# A nanobody against a RelE/ParE family toxin

A tryptophan on one helix of the target, a type II toxin-antitoxin system RelE/ParE family toxin from Burkholderiaceae, lies amid the nonpolar and charged side chains that form the binding site. All structures and mutation effects here are inferred from computational prediction, not measured.

Target sequence: MIRVDFAETFVERLEAISKFILEQQDALSAPQRMDDLWEQIFRFRDLVMIHPQLGRPAEFLATQSIEGQTRLDKLKRLASEAGVPDFREYVLRSHVILYAHSETRAIVISIRHQRELGYAPPGD

Starting nanobody sequence: QVQLQESGGGLVQPGGSLTLSCAASGYIDDDASIGWFRQAPGKENEGVAAIRIAINRPTYADSVKGRFTISRDNAKDTVYLRMNSLKPEDTAIYYCASQKKYLWIASNVDYWGQGTQVTVSS

Predicted complex (target, then binder):
Amino acid sequence: MIRVDFAETFVERLEAISKFILEQQDALSAPQRMDDLWEQIFRFRDLVMIHPQLGRPAEFLATQSIEGQTRLDKLKRLASEAGVPDFREYVLRSHVILYAHSETRAIVISIRHQRELGYAPPGD
Amino acid sequence: QVQLQESGGGLVQPGGSLTLSCAASGYIDDDASIGWFRQAPGKENEGVAAIRIAINRPTYADSVKGRFTISRDNAKDTVYLRMNSLKPEDTAIYYCASQKKYLWIASNVDYWGQGTQVTVSS
């Protein structure tokens, strides 16, 4: 089994998703929807601990801006320096998880709703 | 089976500090949260602070933010609540608890400790 860590960027995105779920008109079901999402996340973590190549190779959308490309390049450099150069996505029921890995480690980087285009880069 | 044992309660003057410990025995999945509730006389259980183990993310009740700090010893299944700037309204029985569900509310708790009394009085 490999080590799996959750990056601060993942926690930030999950908090944003939580806020969105809690603000829906159907607020009485929001706790259950959060529980379901967490179960999917931990199921994914358990599978990646055994099979780090579980997800599909990540295909980042081409960005039209120099700023966006610079942030993507920084993310790739940081992942390579941390020893997790392979980026993958795993599809949950309504969300997509982005993670980076090696043979011995994985870092869960971000989560987005499946209708979102791309991923928010790390802060500056 | 999980057992939670609190320690560190006592009597302290207003403005003082106290640190509670919670020793966990048995297996706690790291997809759970562990933390603290408190119950003052005649009041409902109030969530105080919790940490979701897998992501090491603390949360706090608004009434204790900036004064209380929850932390976890990575080498042991021990959770601490450092309480600073204590006020008389912090007087309560403090319970360690763990749960898998998202909302930190008493009805979601899977395992309770026995409680430790904290009294803030002149």
């Amino acid at each position: 089994m490999i080590r799996v860590d959750f990056a601060e960027t993942f926690v930030e995105r999950l908090e944003a998703i939580s806020k969105f779920i809690l603000e829906q008109q159907d607020a009485l079901s929001a706790p259950q929807r959060m529980d379901d999402l967490w179960e999917q996340i931990f199921r994914f973590r358990d599978l990646v601990m055994i099979h780090p190549q579980l997800g599909r190779p990540a295909e980042f959308l081409a960005t039209q801006s120099i700023e966006g490309q610079t942030r993507l390049d920084k993310l790739k450099r940081l992942a390579s320096e941390a020893g997790v150069p392979d980026f993958r996505e795993y599809v949950l029921r309504s969300h997509v998880i982005l993670y980076a890995h090696s043979e011995t480690r994985a870092i869960v980087i971000s989560i987005r709703h499946q209708r979102e285009l791309g991923y928010a880069p790390p802060g500056d | 089976q999980v057992q939670l044992q609190e320690s560190g309660g006592g009597l302290v003057q207003p403005g003082g500090s106290l640190t509670l410990s919670c020793a966990a025995s048995g297996y706690i999945d790291d997809d759970a949260s562990i933390g603290w509730f408190r119950q003052a006389p005649g009041k409902e259980n109030e969530g105080v602070a919790a940490i979701r183990i897998a992501i090491n993310r603390p949360t706090y009740a608004d009434s204790v933010k900036g004064r209380f700090t929850i932390s976890r010893d990575n080498a042991k299944d021990t959770v601490y609540l450092r309480m600073n700037s204590l006020k008389p309204e912090d007087t309560a029985i403090y319970y360690c608890a763990s749960q898998k569900k998202y909302l930190w509310i008493a009805s979601n708790v899977d395992y309770w400790g026995q409680g430790t009394q904290v009294t803030v009085s002149s």

Numbering runs sequentially along each chain, not by an antibody scheme. The starting nanobody reaches that tryptophan, Trp38, with Arg52 and Ile55 of CDR2 and Tyr102 of CDR3. Each mutant is made from the running best and compared with it.

## CDR2 and CDR3 around target Trp38

As a result of mutating binder arginine 52 to phenylalanine, isoleucine 55 to asparagine and tyrosine 102 to aspartate, much predicted affinity is lost. The mutant cannot be placed reliably. All three original residues touch target Trp38, and polar replacements at 55 and 102 plausibly suit this nonpolar surface poorly, though no mutation is isolated.

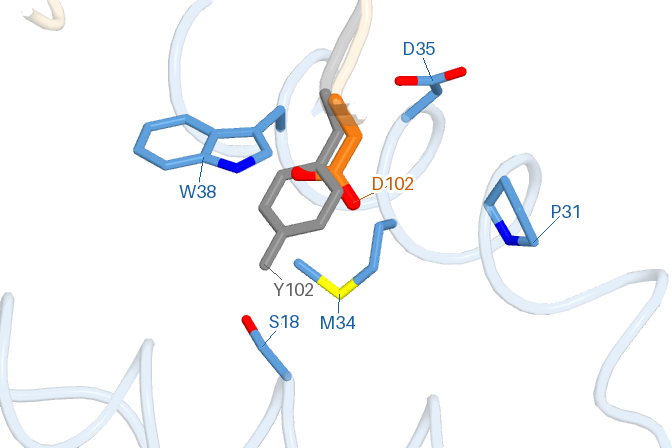
Tyrosine 102 to aspartate, laid onto the earlier pose near target Met34 and Trp38, with the old side chain gray, the new one orange and target residues blue. In every panel, a dashed line is a polar contact in that particular model; the text follows the consensus of the predictions, so the two can differ.

For lysine 101 to arginine in CDR3, the predicted verdict is neutral. Lysine rests against target Asp35, and arginine forms a salt bridge with it to no evident benefit. Lysine stays.

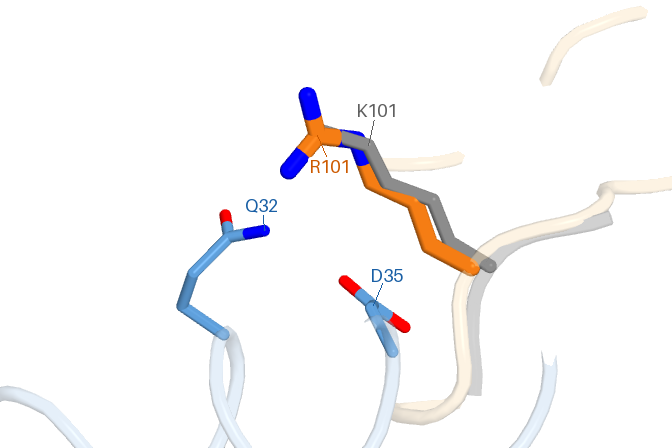
Lysine 101 to arginine beside target Gln32 and Asp35.

The mutant combining aspartate 31 to glycine, arginine 52 to phenylalanine and tyrosine 102 to leucine is predicted to be a far worse binder than the running best. No dependable pose emerges. Glycine removes the CDR1 side chain lying against target Phe42 while two Trp38 partners change, so the cause is unresolved.

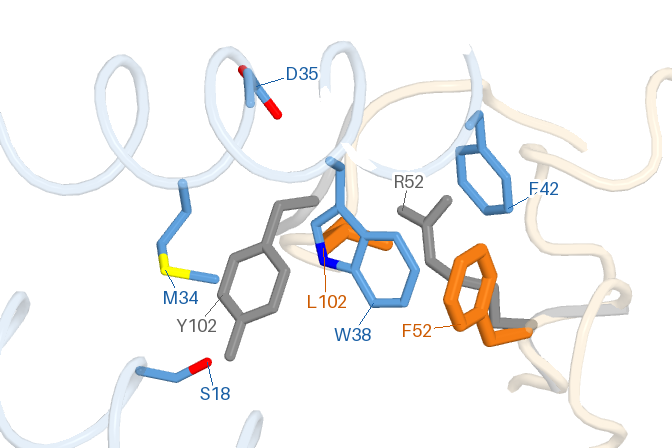
Tyrosine 102 to leucine and arginine 52 to phenylalanine, laid onto the earlier pose near target Met34, Trp38 and Phe42.

Given arginine 57 to glutamine in CDR2, modelled binding stays about level. Salt bridges to target Glu8 and Glu15 give way to a hydrogen bond with Glu15, while contact with Val11 persists. A neutral polar residue apparently suffices, but arginine is retained.

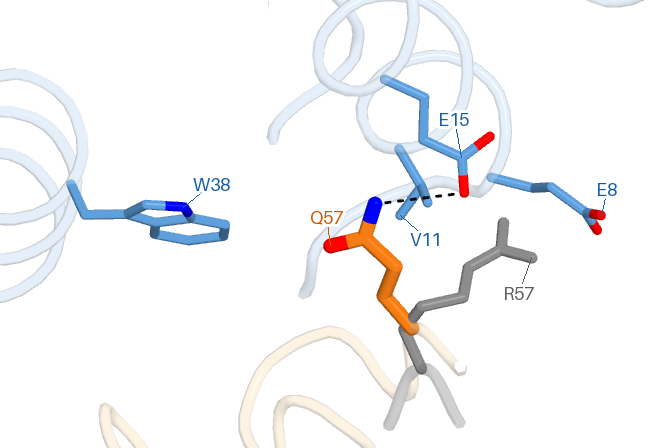
Arginine 57 to glutamine near target Glu8, Val11 and Glu15.

Isoleucine 55 to leucine is predicted to be a large improvement. Both side chains sit against target Phe6, Val11 and Trp38, and binder Lys100 gains a backbone hydrogen bond to Trp38. Leucine branches farther from the backbone and may fit this hydrophobic patch better. This mutant becomes the running best.

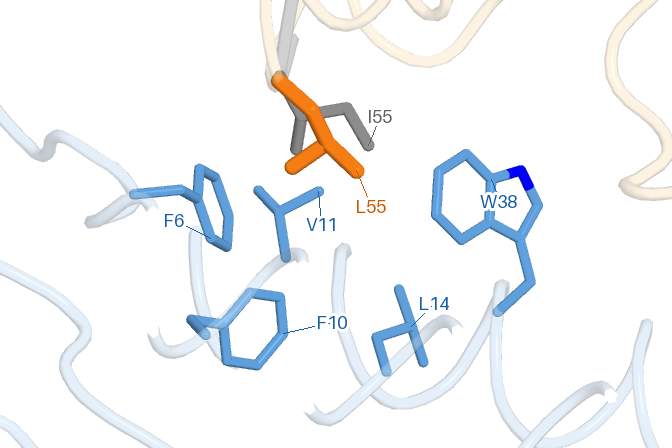
Isoleucine 55 to leucine among target Phe6, Val11 and Trp38.

## The flanks at target Phe42 and Pro31

With aspartate 31 to glutamate, lysine 101 to arginine and leucine 103 to arginine, the nanobody is expected to bind less strongly than the running best. Binder Glu31 bridges to target Arg45 but approaches the like-charged Asp46, and Arg101 pairs with Asp35. These salt bridges evidently fall short, as position 103 leaves target Leu22 and the Lys100 hydrogen bond disappears.

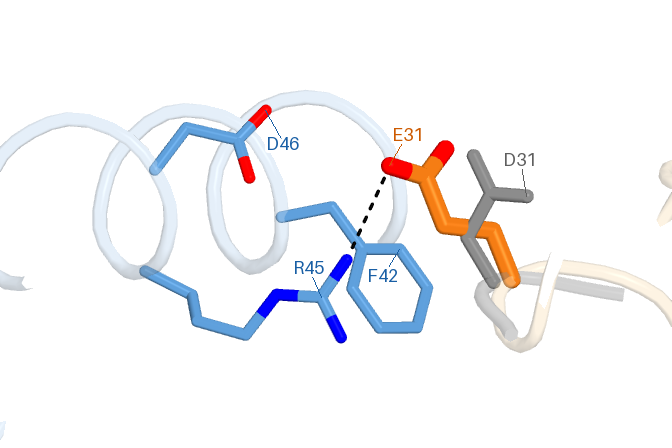
Aspartate 31 to glutamate near target Phe42, Arg45 and Asp46.

Mutating alanine 54 to isoleucine, lysine 100 to leucine and lysine 101 to tyrosine costs much predicted affinity. The resulting complex is too uncertain to interpret. Isoleucine may crowd target Phe42, which binder Ala54 touches, but the two lost CDR3 charges could also matter.

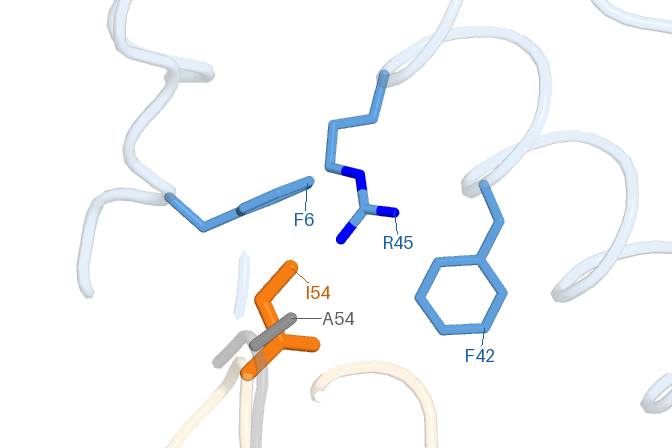
Alanine 54 to isoleucine near target Phe6, Phe42 and Arg45.

For leucine 103 to arginine alone, the computed verdict is unfavorable. Arginine keeps target Pro31 but loses Leu22, a natural partner for leucine. The binder's Lys100 hydrogen bond and Tyr102 contact with target Ser18 also go, suggesting that CDR3 sits less well in this background.

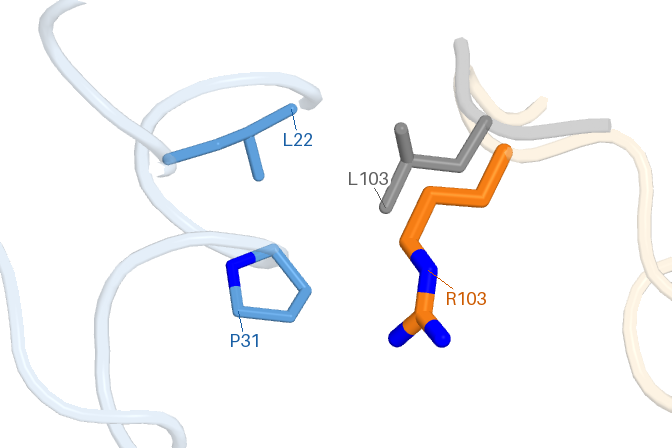
Leucine 103 to arginine beside target Leu22 and Pro31.

The mutant carrying aspartate 31 to isoleucine, arginine 52 to methionine and leucine 103 to arginine is a far worse binder in the prediction. Its position on the target is uncertain. Beyond the change at 103, it removes charged binder residues touching target Phe42 and Trp38, and their shares cannot be separated.

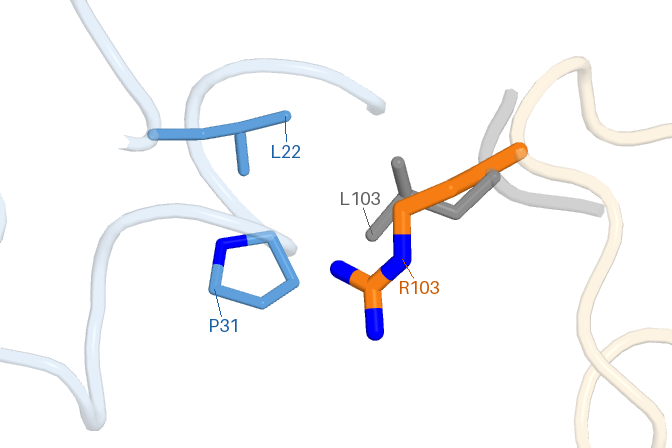
Leucine 103 to arginine, laid onto the earlier pose beside target Leu22 and Pro31.

Given lysine 101 to arginine, now alongside Leu55, predicted binding drops. The salt bridge to target Asp35 forms again, but binder Arg57 loses its bridges to Glu8 and Glu15. Since glutamine at 57 earlier did without those, the contacts explain the drop only partly.

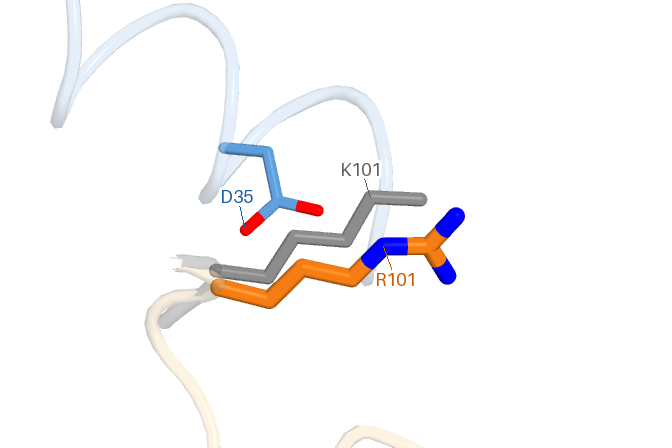
Lysine 101 to arginine beside target Asp35.

## CDR2 and the surface around target Met34

Combining arginine 52 to tyrosine, tyrosine 102 to lysine and leucine 103 to isoleucine is likely a setback for modelled binding. Binder Tyr52 gains a hydrogen bond to target Glu15, but Lys102 only grazes Trp38 and gives up Ser18, Met34 and Asp35, while Ile103 loses Pro31. The pose shifts, separating binder Leu55 from Val11 and Asp30 from Arg45. Loss of the ring at 102 may contribute.

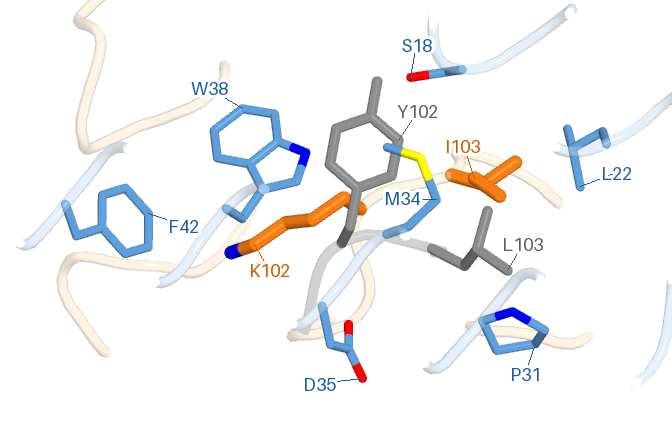
Tyrosine 102 to lysine and leucine 103 to isoleucine near target Leu22, Met34 and Trp38.

With alanine 54 to proline, leucine 55 to isoleucine and isoleucine 105 to threonine, the mutant is predicted to bind far less strongly. Positions 54 and 55 keep their partners, and 105 has no stable target contact either way. The contacts offer no explanation, although the favorable Leu55 is undone.

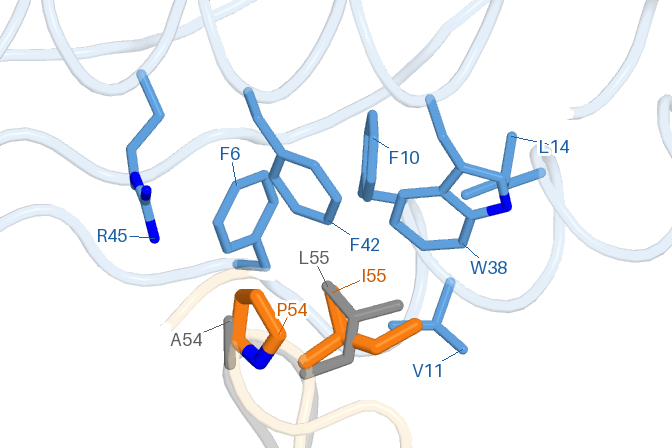
Leucine 55 to isoleucine and alanine 54 to proline near target Phe6, Trp38 and Phe42.

As a result of alanine 54 to proline alone, computed affinity falls sharply. Contact with target Phe42 persists, so the cause may lie in the CDR2 backbone, which proline constrains and deprives of an amide hydrogen.

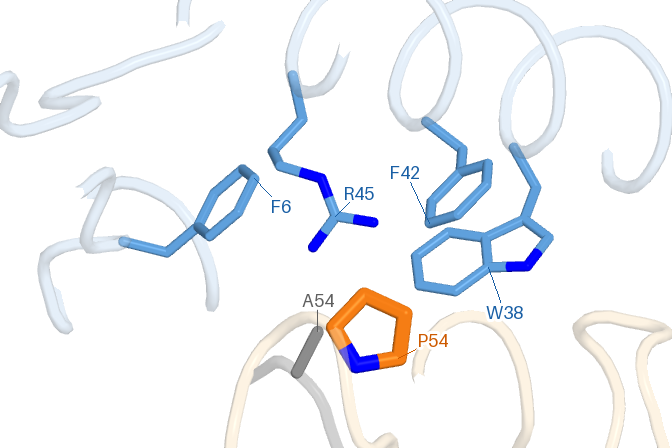
Alanine 54 to proline near target Trp38 and Phe42.

For tyrosine 102 to valine, the predicted verdict is unfavorable. Valine keeps target Met34, Trp38 and the backbone hydrogen bond to Asp35, but no longer reaches Ser18. Binder Leu103 leaves Leu22, and the Lys100 hydrogen bond is lost. Valine seems too small to span this surface.

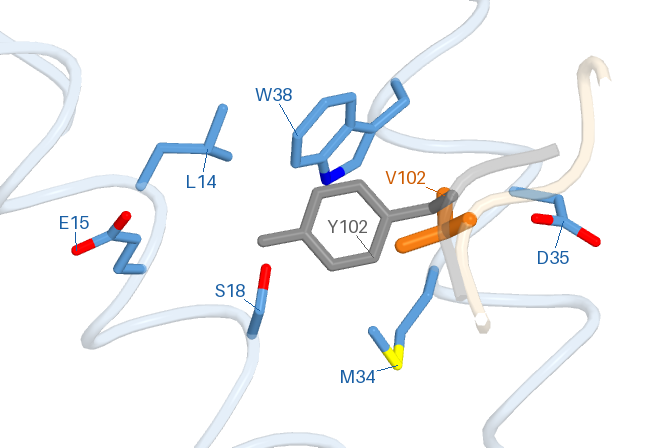
Tyrosine 102 to valine near target Ser18, Met34 and Trp38.

The mutant with aspartate 31 to glutamate, proline 58 to alanine and tyrosine 102 to tryptophan is predicted to be a better binder than the running best. Binder Trp102 keeps the tyrosine's contacts and adds target Leu14. Glu31 stays against Phe42, position 58 has no lasting contact, and binder Arg52 leaves Trp38. The larger ring is a plausible but unisolated cause, and all three mutations carry forward.

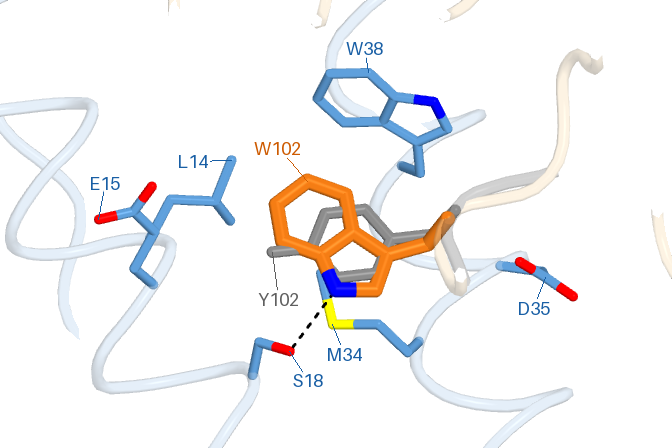
Tyrosine 102 to tryptophan among target Leu14, Ser18, Met34 and Trp38.

## CDR3 along target Asp35 and Trp38

Given lysine 100 to tyrosine, lysine 101 to arginine and leucine 103 to arginine, predicted binding rises. Binder Tyr100 keeps the backbone hydrogen bond to target Trp38, Arg101 lies against Asp35, and Arg103 now touches both Leu22 and Pro31. Unchanged partners leave the gain unexplained. Each arginine was unfavorable alone in the Leu55 design, so context appears to matter. All three mutations join the running best.

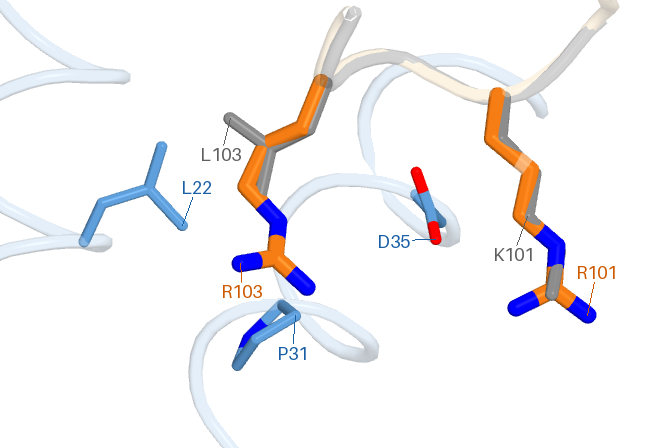
Leucine 103 to arginine and lysine 101 to arginine near target Leu22, Pro31 and Asp35.

Together, tyrosine 100 to lysine, tryptophan 102 to tyrosine and isoleucine 105 to threonine are a predicted setback. Position 102 loses target Leu14, and binder Glu31 loses the salt bridges it makes to Arg43 and Arg45 in the running best. Position 100 keeps its hydrogen bond, and 105 still lacks a steady partner. This fits a benefit from Tyr100 or Trp102 without distinguishing them.

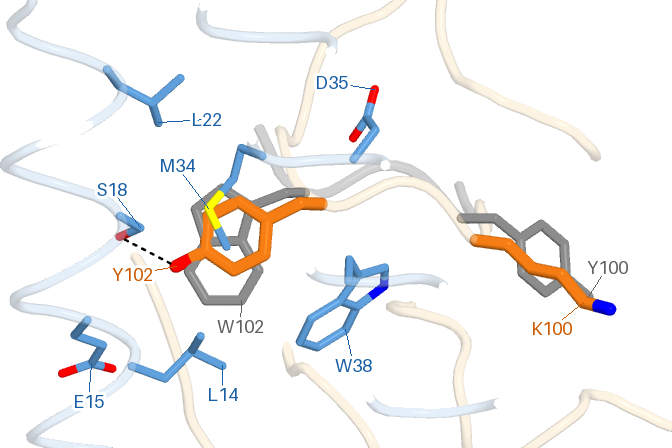
Tryptophan 102 to tyrosine and tyrosine 100 to lysine near target Leu14, Ser18 and Trp38.

With tyrosine 100 to leucine, arginine 101 to alanine and arginine 103 to alanine, the mutant is expected to bind far less strongly. No trustworthy placement is found. The alanines probably cannot cover target Asp35, Leu22 and Pro31, though Leu100 may also contribute.

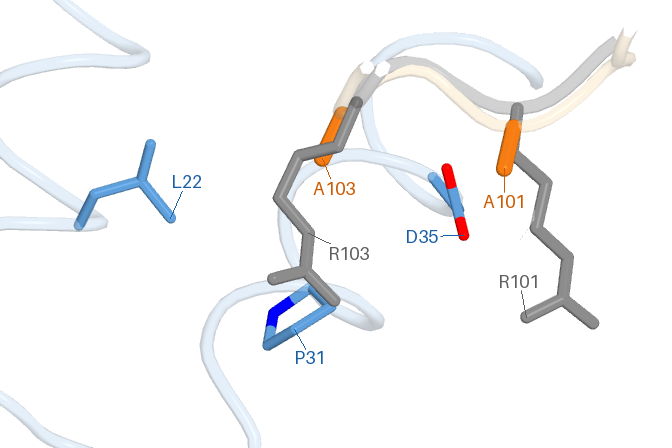
Arginine 103 to alanine and arginine 101 to alanine near target Leu22, Pro31 and Asp35.

## What the target favors

The best design carries Glu31, Leu55, Ala58, Tyr100, Arg101, Trp102 and Arg103. Its interface is confidently modelled, and it is predicted to bind far better than the start.

Final sequence: QVQLQESGGGLVQPGGSLTLSCAASGYIDDEASIGWFRQAPGKENEGVAAIRIALNRATYADSVKGRFTISRDNAKDTVYLRMNSLKPEDTAIYYCASQYRWRWIASNVDYWGQGTQVTVSS

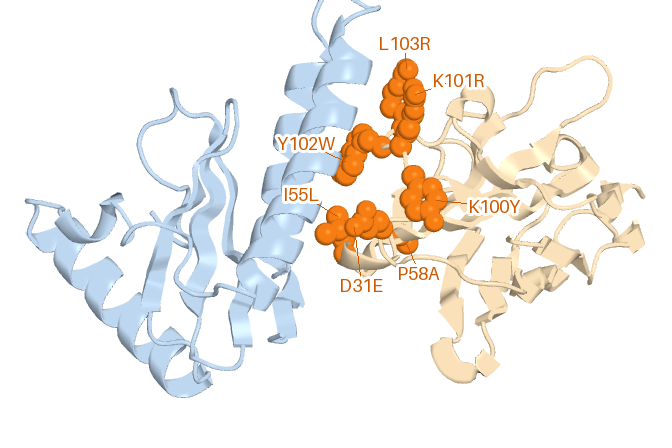
The final complex, with the target pale blue, the binder pale orange and side chains that differ from the start as orange spheres.

The predictions favor a hydrophobic core around target Trp38. Binder position 55 prefers leucine to isoleucine against Phe6, Phe10, Val11 and Trp38, the clearest single gain. Position 102 favors a large aromatic residue, with tryptophan spanning Leu14, Ser18, Met34 and Trp38. Alanine suits position 54 beside Phe42.

Around this core, the best design places acidic residues at 30 and 31 near the target's Arg45 and Arg43, and arginine at 57 facing Glu8 and Glu15, where glutamine also served. Its CDR3 pairs Tyr100 with long side chains at 101 and 103, though arginines there are favored only in combination with other changes.

The predictions argue against proline at 54, a small or charged residue at 102, and trimming positions 100, 101 and 103 together. Arg52 is safest kept, since every mutant replacing it fares worse, although it is never changed alone. An added salt bridge does not by itself predict stronger binding.